Editing a nanobody against a bacterial MerR family regulator

The surface that this nanobody covered on its target, a bacterial MerR family transcriptional regulator, ran from short strands and their loops onto neighboring helices. It mixed aspartates and arginines with aromatic side chains. Every structure and outcome here is a computed prediction, with no affinity measurements behind it.

Target sequence: MKIGRLSELTGLSIDTLRYYEKIGLIDPPYRAGGQRLYDPDAVRWIDFLKALKATGMSLEDMKRYALMRARGNATAANRRVMLEKQHATVLARMAELQACAALLEHKIANYHEIEAAHERADRKRTVK

Starting nanobody: DVQLVESGGGVVQPGGSLRLSCVASGYTFDLYSFGWYRQAPGKEREKVAHIDRDDEKIYADSAKGRFTISRDESKNTVYLQMNSLRPEDTAAYYCRAGDYRSGDLYWGQGTLVTVSS

Computed backbone of the complex, before any changes:
């Protein structure tokens, strides 16, 4: 597929796709008539790269993963270990955010109580 | 997992033809795309041809007009027909499958093509 179609399917800009090619995250495309032609299986790979980036994985680690992937099944165990480490990091961040969410819920509930008490006090002052 | 076994390599004179075969085990065409790659001694592995699940084909400039990639679902086989062979086509040729579901890559063991007079 042409780079424009790959950009549409992955949601990445053409500039980003060219950068990913330059740094080795995706394979160099075929060249045909001055056009870049990408393998259709690249869409699933790029969607996975987007997920890795969203987890906060460093660019260096993403490049290492891509290099291992290019070698095929021989590196499967190494790739699994890398993903297990990233998964643990994501779970730790989720726990932190859950604690933050609980704190916010408590503060919100407290403000509701303050507001209700204020409303009750106003009613007493206005009852004749 | 898919396993790939290449065959059909050999020694051929310049201008000759060869047909490479890649038999895929445990395979359905809807799950994988396929490509042929080659690696000459002392060089990096390079793309030659690719075929996707919709039968769309891509060729490297070095292969256009001389090589044809095709597949036969009934035999679980992908082919590379190589015509008008030149000495610079001498390389180990590898079949590669790309998994549409996982993004994983699978390689065959390779088959050697030698073009010499």
């Amino acid at each position: 597929m042409k780079i424009g179609r790959l950009s549409e399917l992955t949601g990445l800009s053409i500039d980003t796709l060219r950068y990913y090619e330059k740094i080795g995250l995706i394979d160099p495309p075929y060249r045909a008539g001055g056009q870049r032609l990408y393998d259709p299986d690249a869409v699933r790979w790029i969607d996975f790269l987007k997920a890795l980036k969203a987890t906060g994985m460093s660019l260096e680690d993403m490049k290492r993963y891509a290099l291992m992937r290019a070698r095929g099944n021989a590196t499967a165990a190494n790739r699994r270990v890398m993903l297990e480490k990233q998964h643990a990091t994501v779970l730790a961040r989720m726990a932190e955010l859950q604690a933050c969410a609980a704190l916010l819920e408590h503060k919100i509930a407290n403000y509701h109580e303050i507001e209700a008490a204020h409303e009750r006090a106003d009613r007493k002052r206005t009852v004749k | 997992d898919v396993q790939l076994v290449e065959s059909g390599g050999g020694v051929v004179q310049p201008g000759g033809s060869l047909r490479l075969s890649c038999v895929a085990s445990g395979y359905t065409f809807d799950l994988y795309s396929f490509g042929w790659y080659r690696q000459a001694p002392g060089k990096e592995r390079e793309k030659v041809a690719h075929i996707d699940r919709d039968d769309e084909k891509i060729y490297a400039d070095s292969a256009k007009g001389r090589f044809t990639i095709s597949r036969d679902e009934s035999k679980n086989t992908v082919y590379l027909q190589m015509n008008s062979l030149r000495p610079e086509d001498t390389a180990a040729y590898y079949c590669r499958a790309g998994d549409y579901r996982s993004g994983d890559l699978y390689w065959g063991q390779g088959t050697l093509v030698t073009v010499s007079s």

Residues are numbered sequentially along each chain, without an antibody numbering scheme. In the starting model, the binder's CDR2 and nearby framework lay against target Tyr30, Leu37 and Asp39, while Ser33 in CDR1 hydrogen-bonded to target Asp41. CDR3 reached across to target Arg44, Arg69, Asn73 and Arg79. Each mutant carried two binder edits and was compared with the running best, initially this design.

The first mutant, Tyr100His with Leu105Ile in CDR3, was predicted to be harmful. Tyr100 had rested against target Pro40 and Asp41, and Leu105 against target Arg69. The mutant could not be placed reliably on the target, so its contacts offered no explanation, and both edits were dropped.

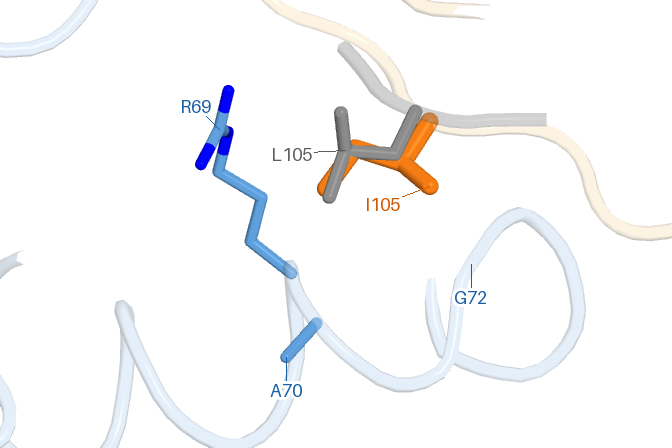
Leu105Ile beside target Arg69, Ala70 and Gly72, with the old side chain gray, the new one orange and target residues blue. The close-ups each come from a single predicted structure, whose polar contacts are dashed; the text goes by what most predictions agree on, which may be fewer bonds.

Gly103Ile with Leu105Ile, both in CDR3, was predicted to be advantageous. Gly103 had offered only a backbone hydrogen bond to target Arg69. Ile103 kept that bond and added a side chain against target Arg44, Trp45 and Phe48, plausibly burying a hydrophobic patch that glycine left uncovered. Ile105 still lay against Arg69. Elsewhere, binder Lys47 and Arg96 lost their salt bridges to target Asp39, and Tyr100 left Pro40 and gained a backbone hydrogen bond to Arg44. This mutant became the running best.

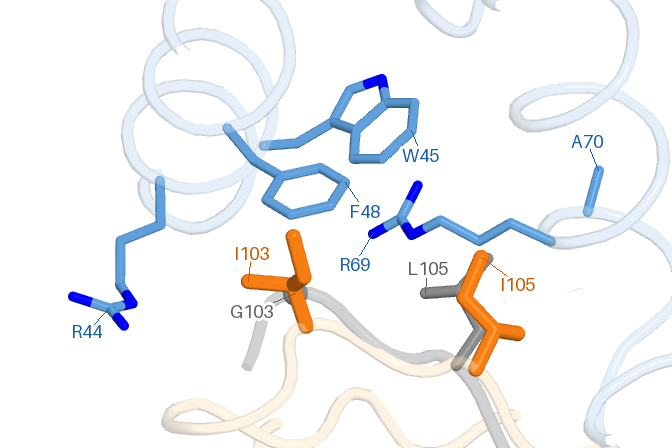
Gly103Ile and Leu105Ile with target Arg44, Trp45, Phe48, Arg69 and Ala70.

Pairing Phe34Leu in CDR1 with Tyr100His was predicted to be damaging. Neither residue at 34 touched the target consistently, and His100 reproduced tyrosine's packing and backbone hydrogen bond with target Arg44. Binder Tyr32 gained contact with target Pro40 and Asp41, while Ile58 lost target Asp39. These shifts did not clearly explain the result, though a smaller residue at 34 might have loosened the nanobody's core.

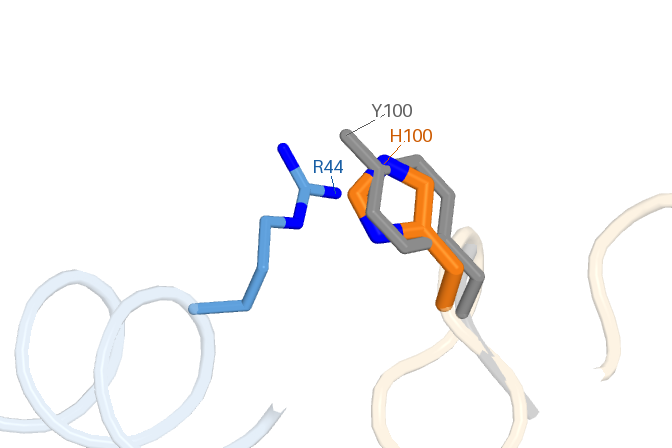
Tyr100His next to target Arg44.

Ile103Leu with Tyr106Trp, both in CDR3, was predicted to be harmless but no real gain. Leu103 covered the same target Arg44, Trp45 and Phe48, and Trp106 leaned on target Asn73 as tyrosine had. Binder Ile105 added a backbone hydrogen bond to Asn73. Both sites apparently accepted a similar side chain, and the running best stayed.

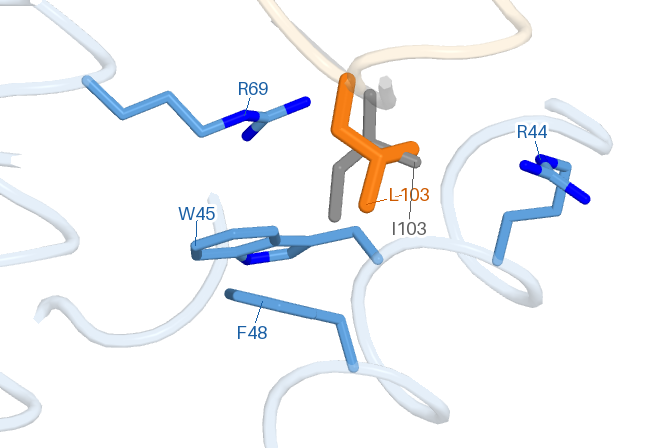
Ile103Leu among target Arg44, Trp45, Phe48 and Arg69.

For Asp99Pro with Tyr100His, neighbors in CDR3, the prediction was severe damage. Asp99 had made no steady contact, whereas Tyr100 had lain against target Arg44 and bonded to it through the backbone. No trustworthy binding arrangement emerged. Histidine at 100 had now appeared in three losing mutants, which made it suspect, although it was never tested alone.

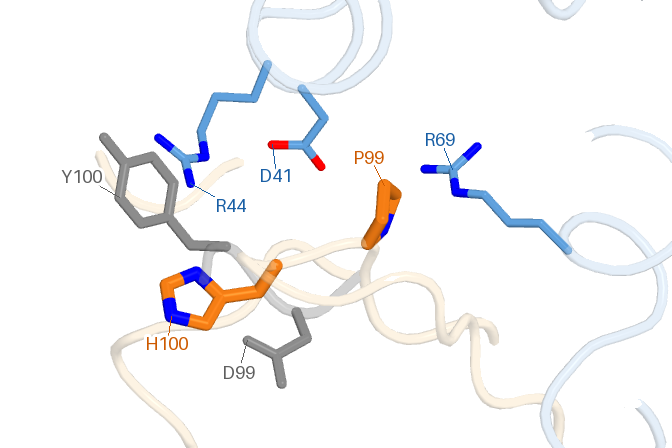
Asp99Pro and Tyr100His laid onto the earlier design's pose, with target Asp41, Arg44 and Arg69.

Arg101Met with Asp104Leu, also in CDR3, was predicted to be very harmful. Arg101 had made a backbone hydrogen bond to target Arg44, and Asp104 a salt bridge to target Arg79. The mutant's position was too uncertain to read new contacts, but leucine cannot pair with an arginine's charge, so losing that bridge was a plausible cost.

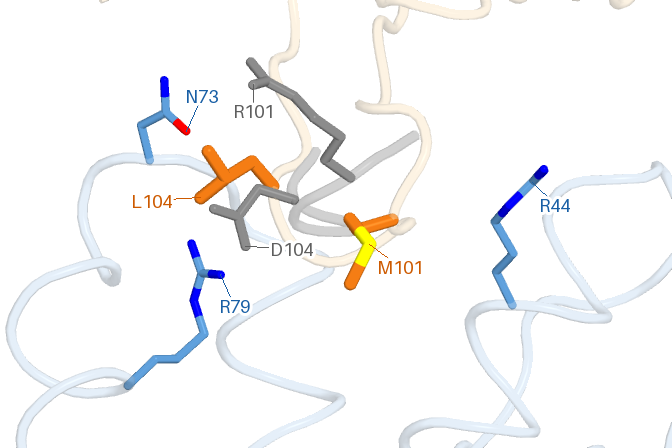
Arg101Met and Asp104Leu with target Arg44, Asn73 and Arg79.

Ser33Arg in CDR1 with Ile103Tyr in CDR3 was predicted to be strongly damaging. Ser33 had hydrogen-bonded to target Asp41, and Ile103 had covered the patch at target Trp45 and Phe48. The model found no dependable placement. Both replacements were bulkier, and either could have crowded its site.

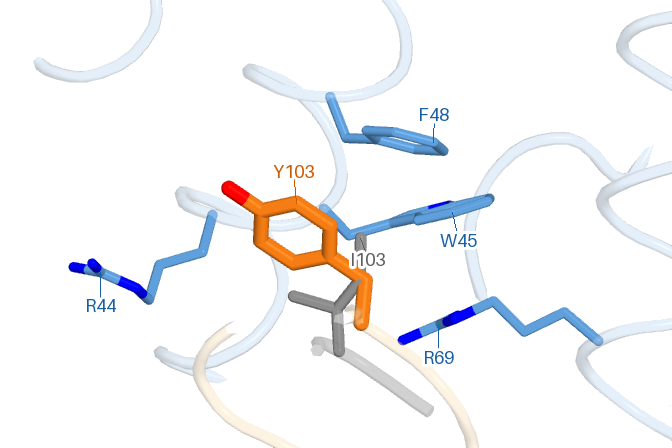
Ile103Tyr with target Arg44, Trp45, Phe48 and Arg69.

Combining Tyr59Trp in CDR2 with Asp104Asn was predicted to be harmful. Tyr59 had only grazed target Tyr30, Arg31 and Ala32, and tryptophan grazed Tyr30 alone. Asn104 still reached target Arg79, but through a hydrogen bond in place of the salt bridge, which suggested that the charge mattered. Binder Lys47 regained its bridge to target Asp39, while Ile58 lost Asp39 and Arg101 lost its bond to Arg44.

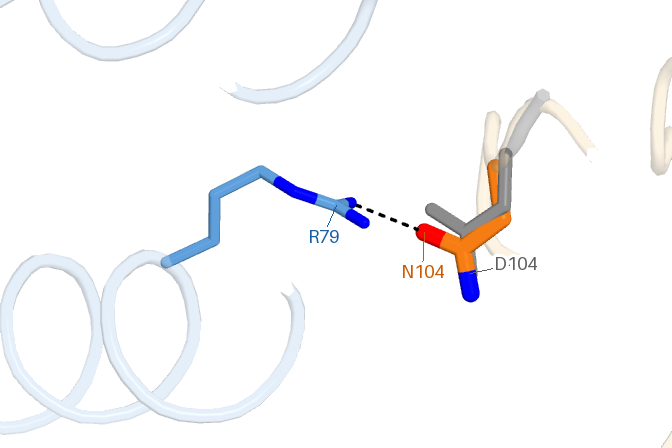
Asp104Asn facing target Arg79.

Ser33Gln with Tyr106Asn was predicted to be highly damaging. The edits lengthened the side chain that bonded to target Asp41 and removed the ring that rested on target Asn73. With no reliable model of the complex, crowding at 33 and lost aromatic surface at 106 both remained possible causes.

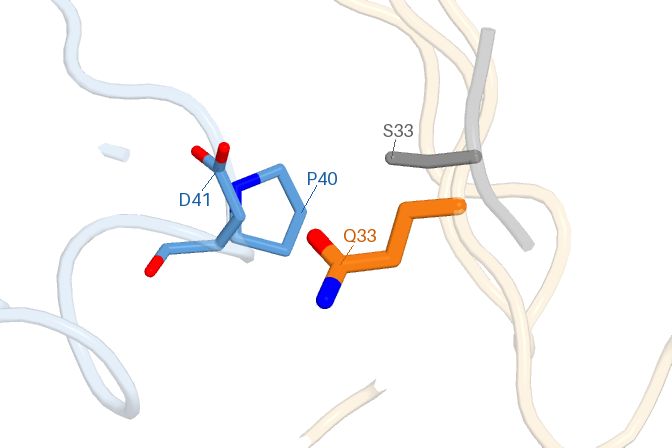
Ser33Gln near target Pro40 and Asp41.

Tyr59Trp with Arg96Thr, at the base of CDR3, was predicted to do great harm. Tyr59 had been peripheral, and Arg96 had sat near the like-charged target Arg69, so its removal might have seemed a relief. Yet the mutant could not be positioned with confidence. Trp59 had allowed a defined complex before, which cast suspicion on Thr96, perhaps because arginine supported the loop or complemented nearby target aspartates.

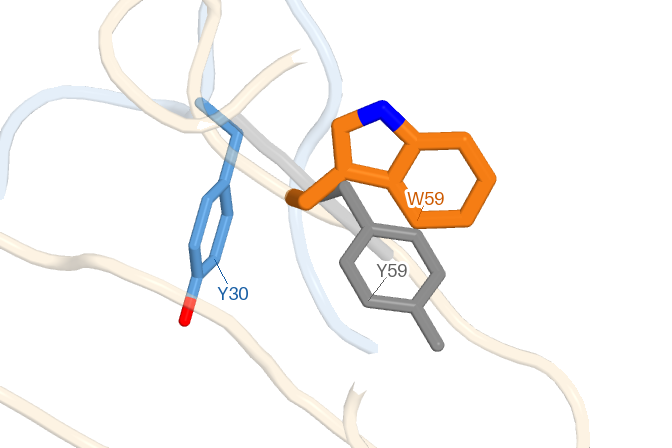
Tyr59Trp beside target Tyr30.

Gly98Ile with Asp99Pro in CDR3 was predicted to be helpful. Neither original residue had held a steady contact. Ile98 now lay against target Asp41, and the Pro99 backbone hydrogen-bonded to target Arg44. Binder His50 gained a hydrogen bond to Asp41, Ile103 gained packing with target Arg69, and Arg96 was no longer close to Arg69, though Arg101 lost its bond to Arg44. Replacing a flexible glycine and adding a proline may have stiffened the loop in a useful shape. Proline at 99 was evidently acceptable in this company, and the mutant became the running best.

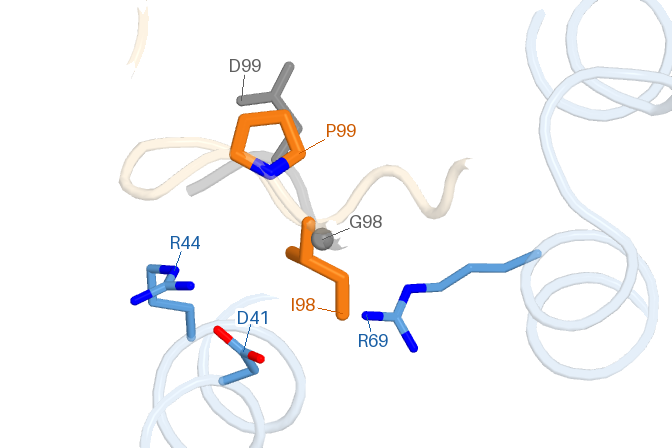
Gly98Ile and Asp99Pro with target Asp41, Arg44 and Arg69.

Arg53Gln in CDR2 with Tyr100Met was predicted to be tolerated, leaving matters about even. Position 53 had no steady contact before or after, and Met100 kept the backbone hydrogen bond to target Arg44. The ring at 100 therefore seemed dispensable here, although that did not mean any side chain would serve. Neither edit was kept.

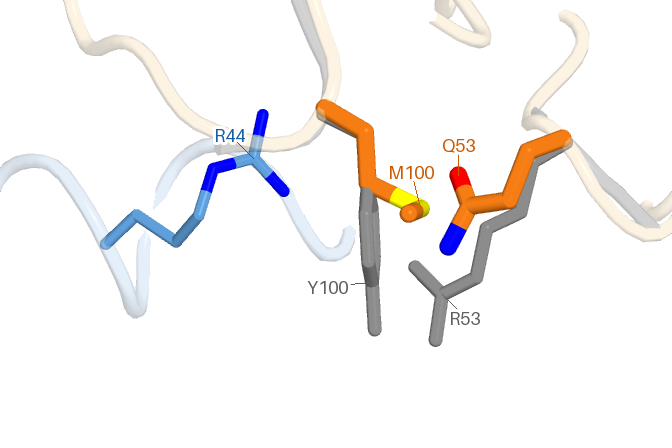
Tyr100Met and Arg53Gln, with target Arg44.

The prediction for Ser33Arg with Tyr59Phe was that the pair would be harmful. Arg33 pressed against target Asp41 without a salt bridge and without serine's hydrogen bond, while Phe59 just brushed target Tyr30. Binder His50 lost its bond to Asp41, Pro99 its bond to Arg44, and Ile58 its contact with Asp39. The long arginine may have displaced its neighbors despite carrying a complementary charge.

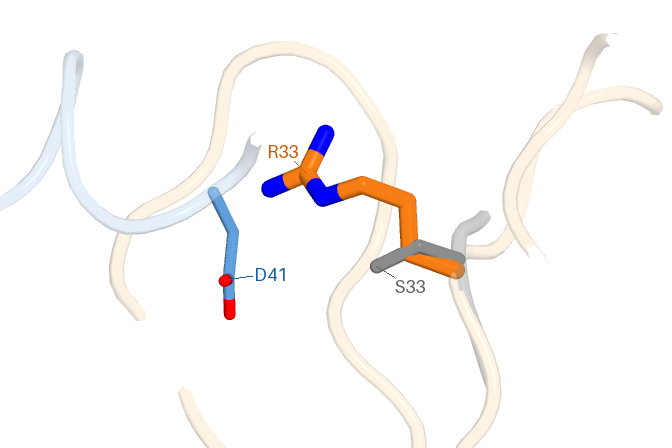
Ser33Arg at target Asp41.

Arg96Leu with Ile105Leu was predicted to be severely damaging. In the running best, Arg96 formed a salt bridge with target Asp41 and Ile105 lay against target Arg69. The mutant gave no credible complex. Leucine at 105 had made that same contact in the starting design, so the loss of arginine was the likelier cause.

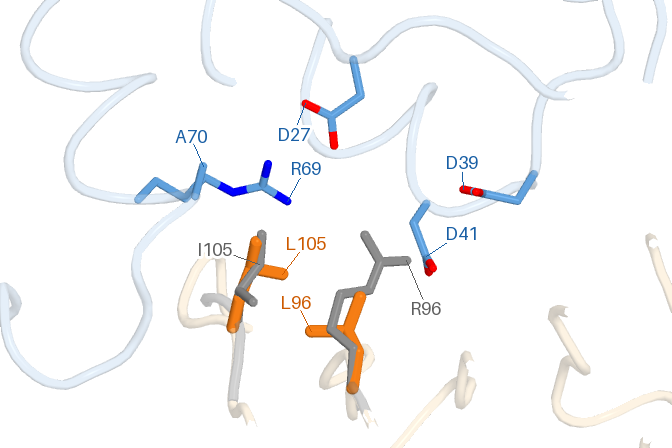
Arg96Leu and Ile105Leu laid onto the earlier design's pose, with target Asp27, Asp39, Asp41, Arg69 and Ala70.

Tyr100Asn with Ile105Asn was predicted to be very harmful, and its placement was unresolved. Tyr100 had bonded to target Arg44 through its backbone, and Ile105 had rested on target Arg69. A short polar amide is a poor cover for the hydrocarbon stem of an arginine, which may have mattered at 105, but the edit at 100 could also have contributed.

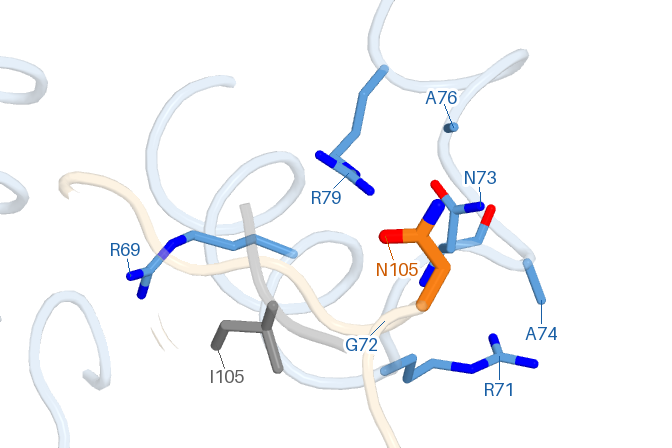
Ile105Asn laid onto the earlier design's pose, near target Arg69, Gly72, Asn73 and Arg79.

Tyr32Leu in CDR1 with Arg101Asp in CDR3 was predicted to be advantageous. Position 32 had no steady contact either way. Arg101 had none by this stage, and Asp101 only skimmed target Arg44, while Ile103 lost its packing with target Arg69. The contacts did not explain the gain, though reversing a positive charge near the target's arginines might have eased repulsion. Both edits entered the running best.

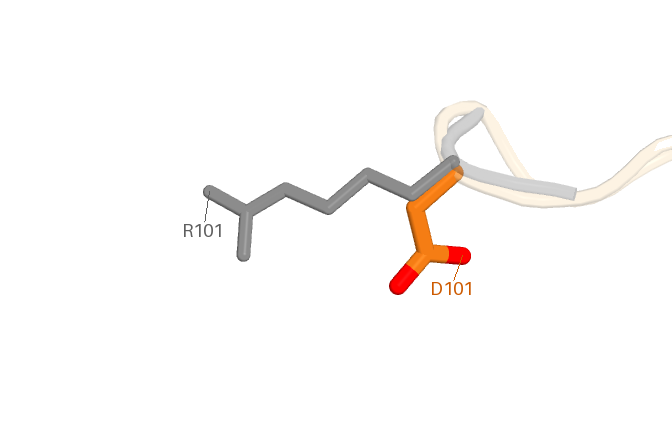
Arg101Asp, with no target residue close enough to be drawn.

His50Lys in CDR2 with Ser102Glu in CDR3 was predicted to be damaging. Lys50 kept histidine's contacts with target Tyr30 and Asp39 and added salt bridges to Asp39 and Asp41, and Glu102 kept serine's backbone bond to target Arg44. However, binder Ile58 lost target Leu37 and Asp39, and framework Asp61 lost a backbone hydrogen bond with target Arg31. The new charge pairs may have come at the expense of the fit along the strands.

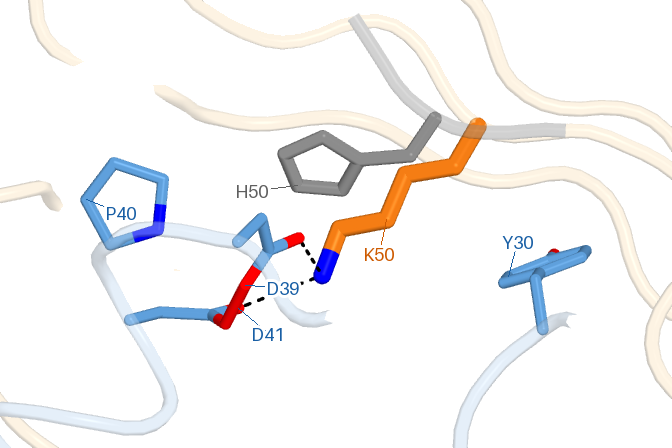
His50Lys with target Tyr30, Asp39, Pro40 and Asp41.

The best design overall carried Tyr32Leu, Gly98Ile, Asp99Pro, Arg101Asp, Gly103Ile and Leu105Ile. It was predicted to be far better than the start, with moderate confidence in its interface.

Final nanobody: DVQLVESGGGVVQPGGSLRLSCVASGYTFDLLSFGWYRQAPGKEREKVAHIDRDDEKIYADSAKGRFTISRDESKNTVYLQMNSLRPEDTAAYYCRAIPYDSIDIYWGQGTLVTVSS

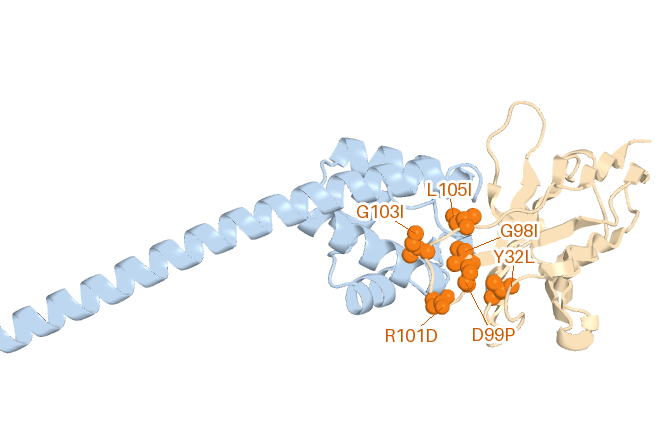
The whole final complex, with the target pale blue, the binder pale orange and side chains that differ from the start as orange spheres.

The predictions favored a CDR3 with isoleucine or leucine at 103 over target Trp45 and Phe48, an aliphatic residue at 105 against Arg69, an aromatic ring at 106 against Asn73, and a negative charge at 104 for Arg79. They favored Ile98 with Pro99 near target Asp41 and Arg44, the latter held by backbone hydrogen bonds from binder positions 99, 100 and 102. Leu32 with Asp101 also helped, for less clear reasons. A small polar Ser33 suited target Asp41, while binder Lys47, Ala49, His50, Ile58 and Asp61 held the region around target Tyr30, and Trp107 bonded to the backbone of target Ala70.

Because edits came in pairs, the warnings were inferences. The predictions argued against long side chains at 33, histidine or asparagine at 100, tyrosine at 103, neutralizing 104, and asparagine at 105 or 106. They also argued against replacing Arg96, even though it held no steady contact in the final model, and against adding salt bridges at the cost of existing packing and backbone hydrogen bonds.